# Shaping a nanobody against a bacterial YlxR domain protein

The target is a small bacterial protein containing a YlxR domain. Its site combines a positively charged patch, a hydrophobic surface and a glutamine-bearing loop.

Target sequence: MALPNWYRRCIGCGEGRDKRKMLRIVKNKGQAPELDLQQKKPGRGAYVCPNSQCVMLARKKRGLERSFRCSVDDQIYEKLIQQVSAVENRKS

Starting nanobody (VHH) sequence: QVQLQESGGGLVQAGGSLRLSCAASGRTSSIYGTGWFRQAPGKEREFVAAILYINDYTYDADSVKGRFAISRDNAKNTVYLQMNSLKPEDTAVYYCAASDNVTITVDPDDYDYWGQGTQVTVSS

Folding the sequences together gives this model.
Amino acid sequence: MALPNWYRRCIGCGEGRDKRKMLRIVKNKGQAPELDLQQKKPGRGAYVCPNSQCVMLARKKRGLERSFRCSVDDQIYEKLIQQVSAVENRKS
Amino acid sequence: QVQLQESGGGLVQAGGSLRLSCAASGRTSSIYGTGWFRQAPGKEREFVAAILYINDYTYDADSVKGRFAISRDNAKNTVYLQMNSLKPEDTAVYYCAASDNVTITVDPDDYDYWGQGTQVTVSS
């Protein structure tokens, strides 16, 4: 049985799931990687779960660099951590 | 197990404004987006607006673009729909819904939790 087209693996924890449950970072030639919230931008995509643990693990493993086969400014990881941490820290 | 409660509906004259609220309670940590839908008598439920909690990214249906604005208060687990320049055709029951998707969805089937609805009536 083939995996569905929407199946992707997190570059942090390695677990697979529906890509709509993960953040997409897209990379195009000559451009810095960027967050693609609509998941519609053309380019090579990398996926990470929307939590600080998975983003920090992706940074430690250099997951974006490996996915894009290029150097990646650490600033993208810092911005992602900041963004997911803001959502994680909400209270009921 | 997330509970959603709408409030702020009512009767308003055409050209007026209302602000709807959607308060979330329970296990809200898995929710990454909230959408507003509406259903007029005899019609199917239609998408109005949605907000993704990452970056507070928003998307509005064409029928309400420029008149309605969705927003979120991080501290209160509450999402708002500001409705301006209301028209009689905006009359409907308005529902908020929540999803663990991190991308925008206009499909009601992609939302896991629903409020009970609040009536908005716009008189001419």

Numbering runs sequentially along each chain, not by an antibody scheme. Every structure and every statement about binding here comes from prediction, not measurement.

On the target, helical R20 and K21 form the charged patch, near D18. M22, L23, L37 and P50 offer nonpolar surface, as do V84 and V87 on a helix that also carries Q83. Q38 and Q39 lie in a loop, and R90 sits near the C-terminus.

The starting nanobody reaches this site with all three binding loops. In CDR1, Y32 rests on target P50 and V87. In CDR2, I54 lies against target L23, L37, V84 and V87. CDR3 runs along target R20 and K21, which form salt bridges with binder D110 and D100, respectively. Each variant is built on the best design so far, called the reference, and compared with it. All replacements are in the nanobody.

## 1. N101L

N101L, in CDR3, is predicted to boost binding. The asparagine lies against target R20 and hydrogen-bonds to K21, whereas leucine gives up that bond and rests against both residues. Arginine and lysine carry their charges on long hydrocarbon stems, and covering those stems is probably worth more here than the polar contact. This variant becomes the reference.

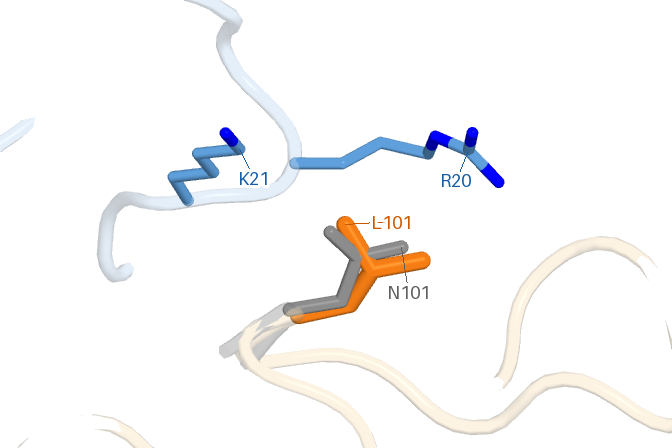
N101L beside target R20 and K21, with the old side chain gray, the new one orange and target residues blue. Only one of the repeated predictions is pictured each time, with dashes for its possible hydrogen bonds; the text counts only contacts that most of the models share.

## 2. N55S

The CDR2 replacement N55S is predicted to be harmless, with no clear gain. Serine keeps a hydrogen bond to target Q83 but loses the asparagine's packing against it, which suggests that this packing contributes little. The reference keeps N55.

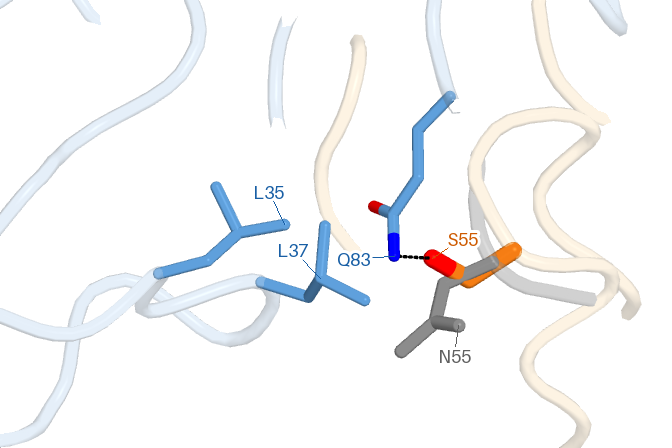
N55S with target L35, L37 and Q83.

## 3. I31D/D100I

With I31D/D100I, predicted affinity decreases sharply. In the reference, CDR1 residue I31 makes a backbone hydrogen bond to target R90, and CDR3 residue D100 lies against target K21 and forms a salt bridge with it.

The variant cannot be placed reliably on the target, so its contacts are unknown. Isoleucine cannot form a salt bridge, but the new charge at binder position 31 could also be responsible. Neither replacement is kept.

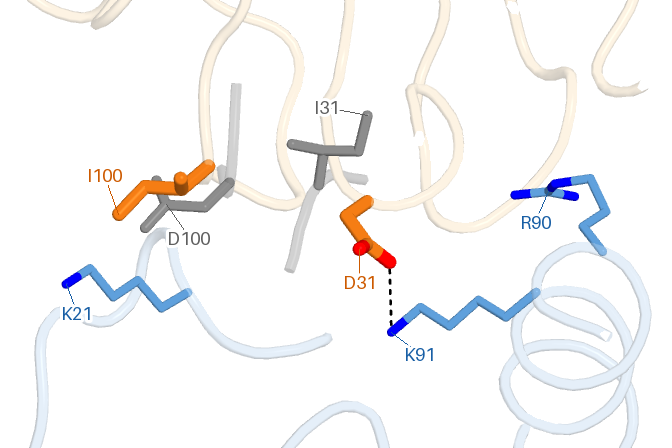
D100I and I31D with target K21, R90 and K91.

## 4. S29I/Y32V/L101F

S29I/Y32V/L101F is predicted to bind far worse and is set aside. In the reference's CDR1, S29 only grazes target R90, while Y32 covers target P50 and V87 and hydrogen-bonds to the P50 backbone. Binder L101 rests on target R20 and K21.

No dependable binding arrangement emerges for the variant. Valine lacks both the reach and the hydroxyl of tyrosine, making Y32V a plausible cause, though the replacements cannot be separated here.

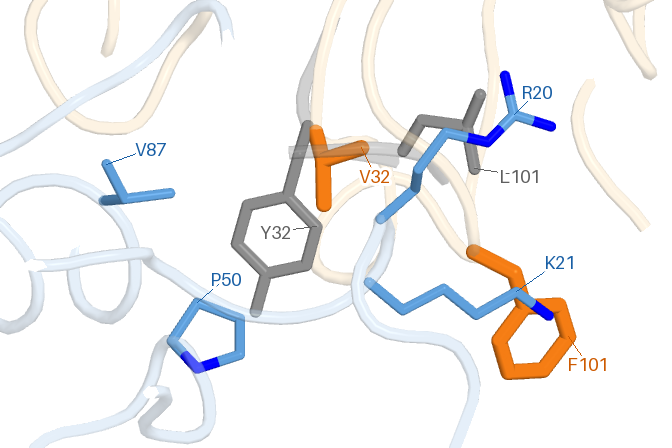
L101F and Y32V, laid onto the earlier design's pose, with target R20, K21, P50 and V87.

## 5. S30N

S30N leaves the modelled interaction essentially unchanged. The CDR1 serine only brushes target R90, and asparagine finds no lasting partner, so this position appears peripheral. The reference stays as it is.

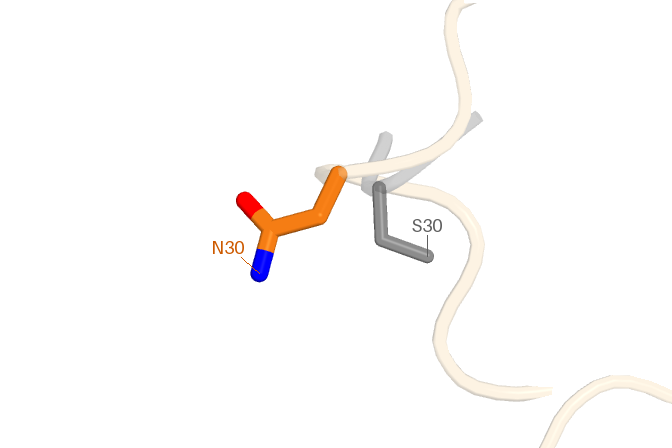
S30N, with no target residue near enough to be drawn.

## 6. G33A/N55S/T103I

The modelled interaction gets stronger with G33A/N55S/T103I. In CDR3, T103 touches target R20 and Q39 and hydrogen-bonds to the backbone of L37 and Q38. Isoleucine loses those bonds but fits against target R20, Q38 and Q39, while its binder neighbor I104 gains a backbone hydrogen bond to Q38.

In CDR2, S55 keeps a hydrogen bond to target Q83, adds a backbone one and touches L37. Binder I54 now also reaches target Q83, though binder Y57 loses its hydrogen bond to Q38. CDR1 position 33 has no steady contact before or after.

Better packing at position 103 is a reasonable explanation, since N55S alone changes little, but an indirect effect of G33A remains possible. All three replacements join N101L in the reference.

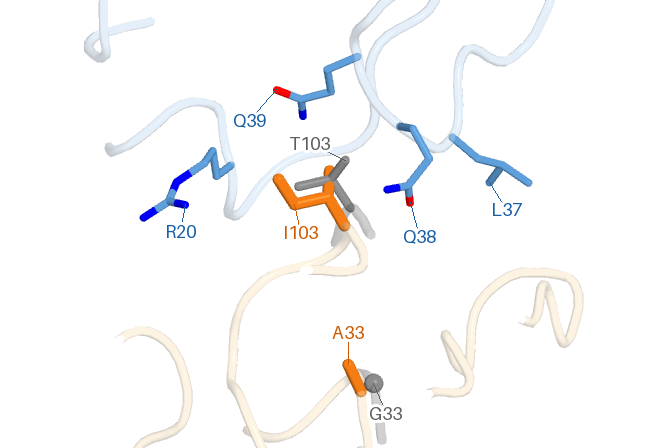
T103I and G33A with target R20, L37, Q38 and Q39.

## 7. L52T/Y57T

Predicted affinity holds about steady with L52T/Y57T, both in CDR2. L52 skims target L37 and Q38 and Y57 lies against both, whereas each threonine only grazes Q38. Binder S55 loses its hydrogen bonds to target Q83, binder I54 loses contact with target V84, and binder I104 gains packing on target Q38. The Y57 ring and the S55 bonds seem dispensable, unless the new packing offsets their loss. The reference is unchanged.

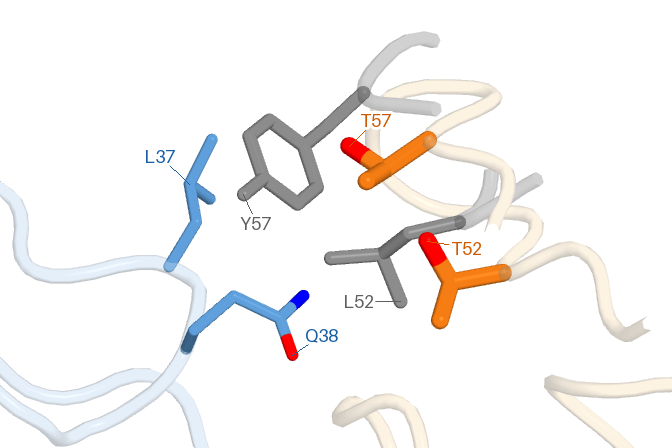
Y57T and L52T with target L37 and Q38.

## 8. L52R/L101F

L52R/L101F is predicted to be helpful. Where leucine hardly reaches the target loop, the longer R52 lies along target L37 and hydrogen-bonds to Q38. Binder Y57 loses its packing on those residues, and S55 loses one hydrogen bond to target Q83. In CDR3, F101 covers target R20 and K21 as leucine does, now with an aromatic face, which generally suits positively charged side chains.

Either replacement or both may supply the gain, which comes even though framework R72 sits near the like charge of target R90. Both enter the reference.

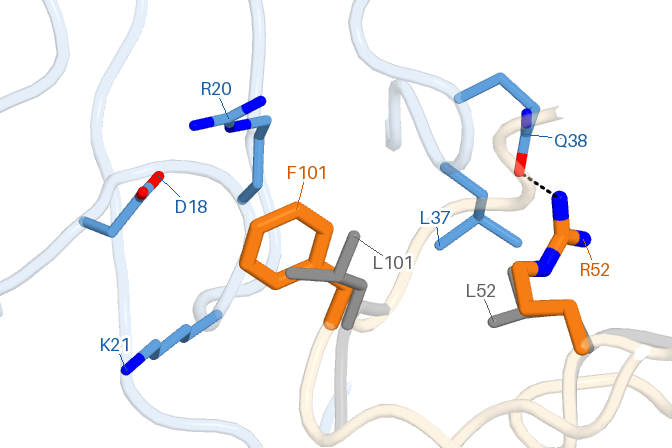
L101F and L52R with target D18, R20, K21, L37 and Q38.

## 9. F101Y/I103L

F101Y/I103L is predicted to bind about as well as the reference. Y101 keeps the packing on target R20 and K21 and adds hydrogen bonds to D18 and R20. L103 meets the same target residues as isoleucine. Exposed hydrogen bonds often replace equally good ones to water, which may be why these bring no evident benefit. The reference retains F101 and I103.

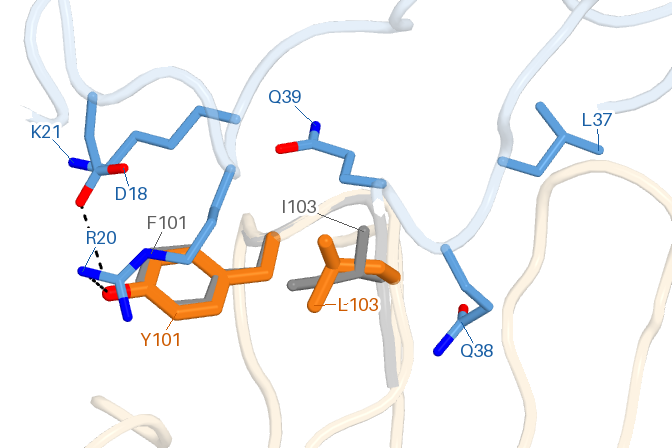
I103L and F101Y with target D18, R20, K21, L37, Q38 and Q39.

## 10. R52E

R52E is predicted to diminish binding greatly. Glutamate only brushes target Q38, losing the arginine's hydrogen bond there and its packing on L37. Nearby, binder Y53 loses contact with target V87, and binder S55 loses its backbone bond to target Q83.

Leucine and threonine also make little contact at position 52, so glutamate probably does more than remove an interaction and may unsettle CDR2 more broadly. R52 stays.

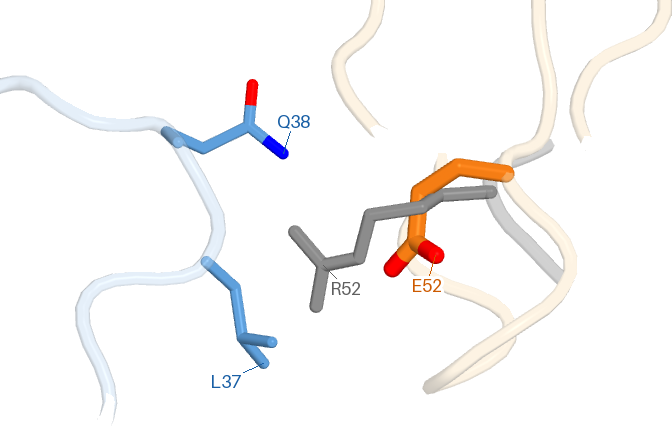
R52E with target L37 and Q38.

## 11. R52E/S55R

The modelled interaction gets much weaker with R52E/S55R. E52 again makes only glancing contact, here with target L37 and Q38. R55 trades the backbone bond to target Q83 for packing on L35 and L37, and brings its positive charge near target K79. An arginine at this other CDR2 position evidently does not make up for R52E, and the variant is dropped.

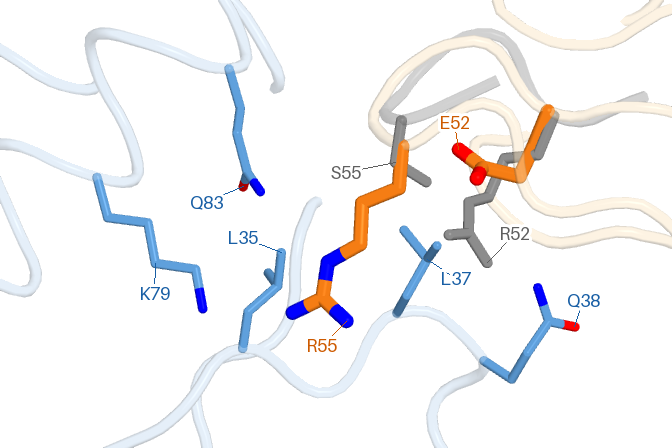
S55R and R52E with target L35, L37, Q38, K79 and Q83.

## 12. S29K/I104P

S29K/I104P is predicted to be harmful. Binder position 29 goes from no steady contact to grazing target R90. In CDR3, P104 loses the backbone hydrogen bond that I104 makes to target Q38. Binder R52 also loses its hold on target L37 and Q38, and S55 its bond to target Q83, despite new contacts elsewhere with target R20 and R90.

Proline has no backbone NH and restricts loop shape, so it is the likelier cause, though it is not tested alone. The reference stands.

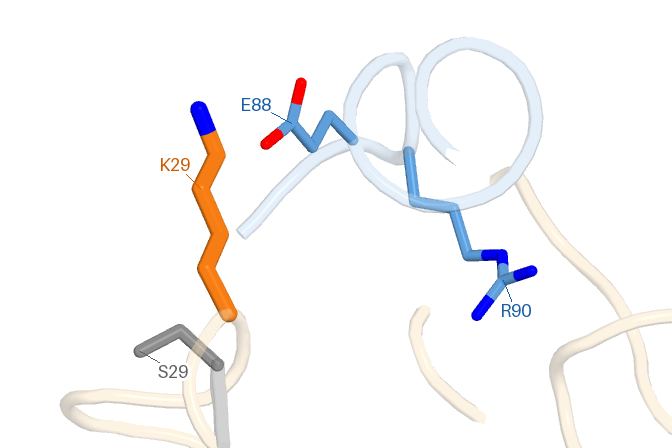
S29K with target E88 and R90.

## 13. S55D/F101G

Predicted affinity decreases steeply with S55D/F101G. Without the ring, G101 scarcely meets target R20 and K21, and glycine may also loosen CDR3. D55 touches target L37 but lacks the backbone bond to Q83, while binder Y53 exchanges packing on target V87 for a backbone bond to R90. Both replacements may contribute, and neither is carried forward.

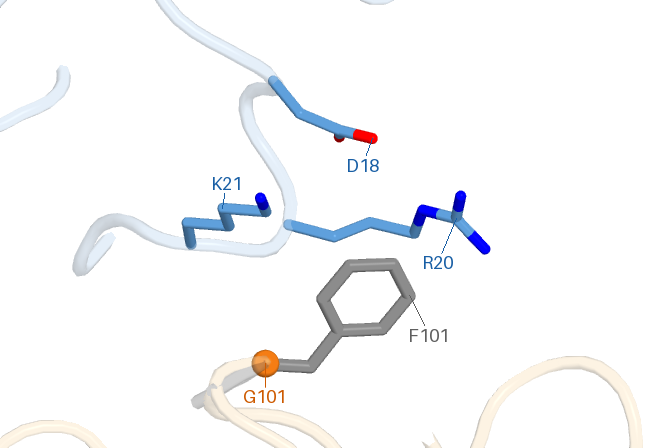
F101G with target D18, R20 and K21.

## 14. I54E

The I54E variant is predicted to bind much worse. In CDR2, isoleucine nestles among target L23, L37, Q83, V84 and V87. Glutamate contacts only Q83 and A86 on the target, leaving that hydrophobic cluster, and binder R52 loses its hydrogen bond to target Q38. New contacts with target R90 do not compensate. Burying a charge among nonpolar side chains is costly, which likely explains the shift. I54 is retained.

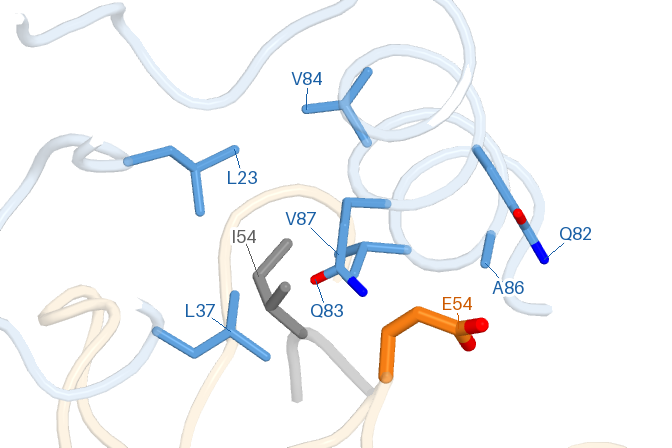
I54E with target residues including L23, L37, Q83, V84, A86 and V87.

## 15. V102D

V102D is predicted to be very harmful. This CDR3 valine sits against target K21, M22, L23 and P50, and its backbone pairs with that of target R20. The variant has no trustworthy placement from which to read new contacts. Aspartate is similar in size to valine, so its charge in a largely nonpolar spot is the probable problem. The reference keeps V102.

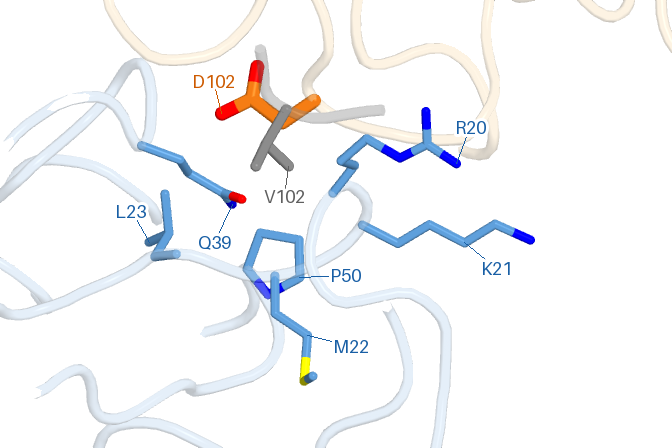
V102D, laid onto the earlier design's pose, with target R20, K21, M22, L23, Q39 and P50.

## 16. D100Q/F101Y/I104Y

D100Q/F101Y/I104Y makes little difference to predicted binding. Q100 still lies against target K21 but forms no salt bridge. Y101 adds hydrogen bonds to target D18 and R20 and packing on D18. Y104 keeps the backbone bond to target Q38 and also leans on that residue. Meanwhile, binder Y53 and V102 lose contact with target V87 and L23, respectively.

Gains and losses may cancel, so the D100 salt bridge appears replaceable in this combination at least. The reference does not change.

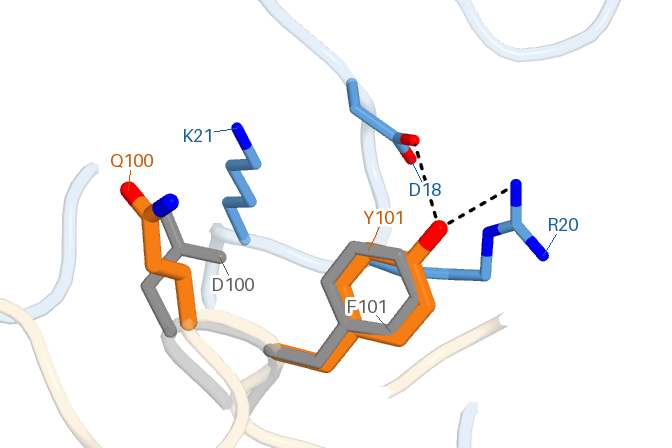
F101Y and D100Q with target D18, R20 and K21.

## 17. F101A

With F101A, the modelled interaction gets weaker. Alanine still touches target R20 but no longer reaches K21. Together with N101L, this single replacement supports the idea that position 101 benefits from enough nonpolar bulk to cover both. F101 stays.

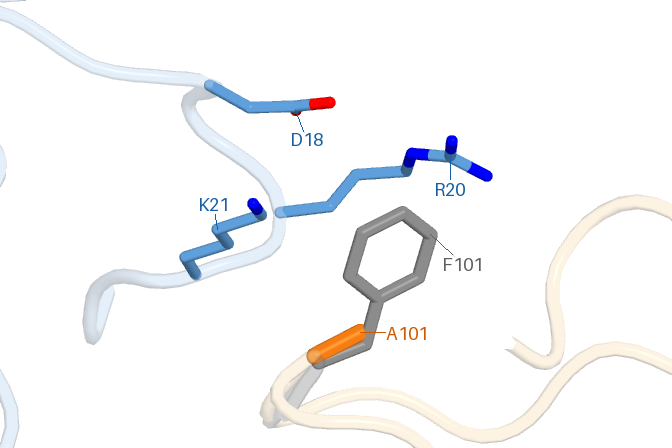
F101A with target D18, R20 and K21.

## What this target wants from a binder

The best design is variant 8, which carries G33A/L52R/N55S/N101F/T103I relative to the start. It is predicted to bind far better than the starting nanobody, and its interface is modelled with confidence.

Final sequence: QVQLQESGGGLVQAGGSLRLSCAASGRTSSIYATGWFRQAPGKEREFVAAIRYISDYTYDADSVKGRFAISRDNAKNTVYLQMNSLKPEDTAVYYCAASDFVIITVDPDDYDYWGQGTQVTVSS

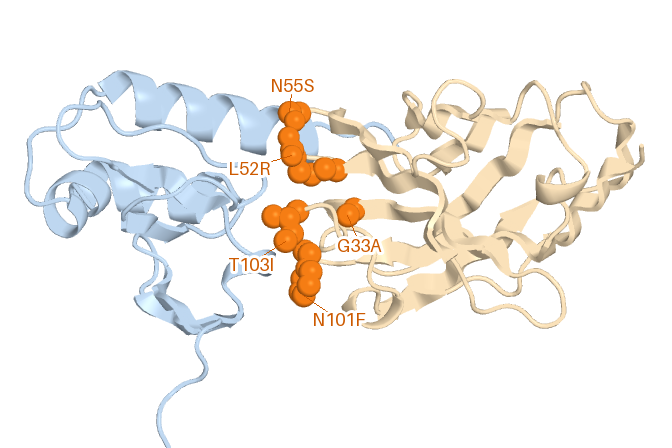
The final complex, with the target pale blue, the binder pale orange and side chains that differ from the start as orange spheres.

The predictions favor two nonpolar anchors on the binder: I54 against target L23, L37, V84 and V87, and V102 against target M22, L23 and P50. At binder position 101 they favor a large side chain, such as leucine, phenylalanine or tyrosine, spanning target R20 and K21. Binder D110 and D100 complement those charges, although D110 is untested and glutamine can stand in for D100 in one combination.

Along the target's L37 to Q39 loop, the favored binder has arginine at 52, isoleucine or leucine at 103, and a backbone at 104 able to hydrogen-bond to Q38. Binder Y32, on target P50 and V87, also seems worth keeping, and small, neutral asparagine or serine suits position 55. Much of this evidence comes from combined replacements, so individual credit is uncertain.

The predictions argue most clearly against acidic side chains at binder positions 52, 54 and 102 and against a very small one at 101, and more tentatively against proline at 104. Overall, they favor well-fitted nonpolar contact, even beside charged target residues, over simply adding hydrogen bonds.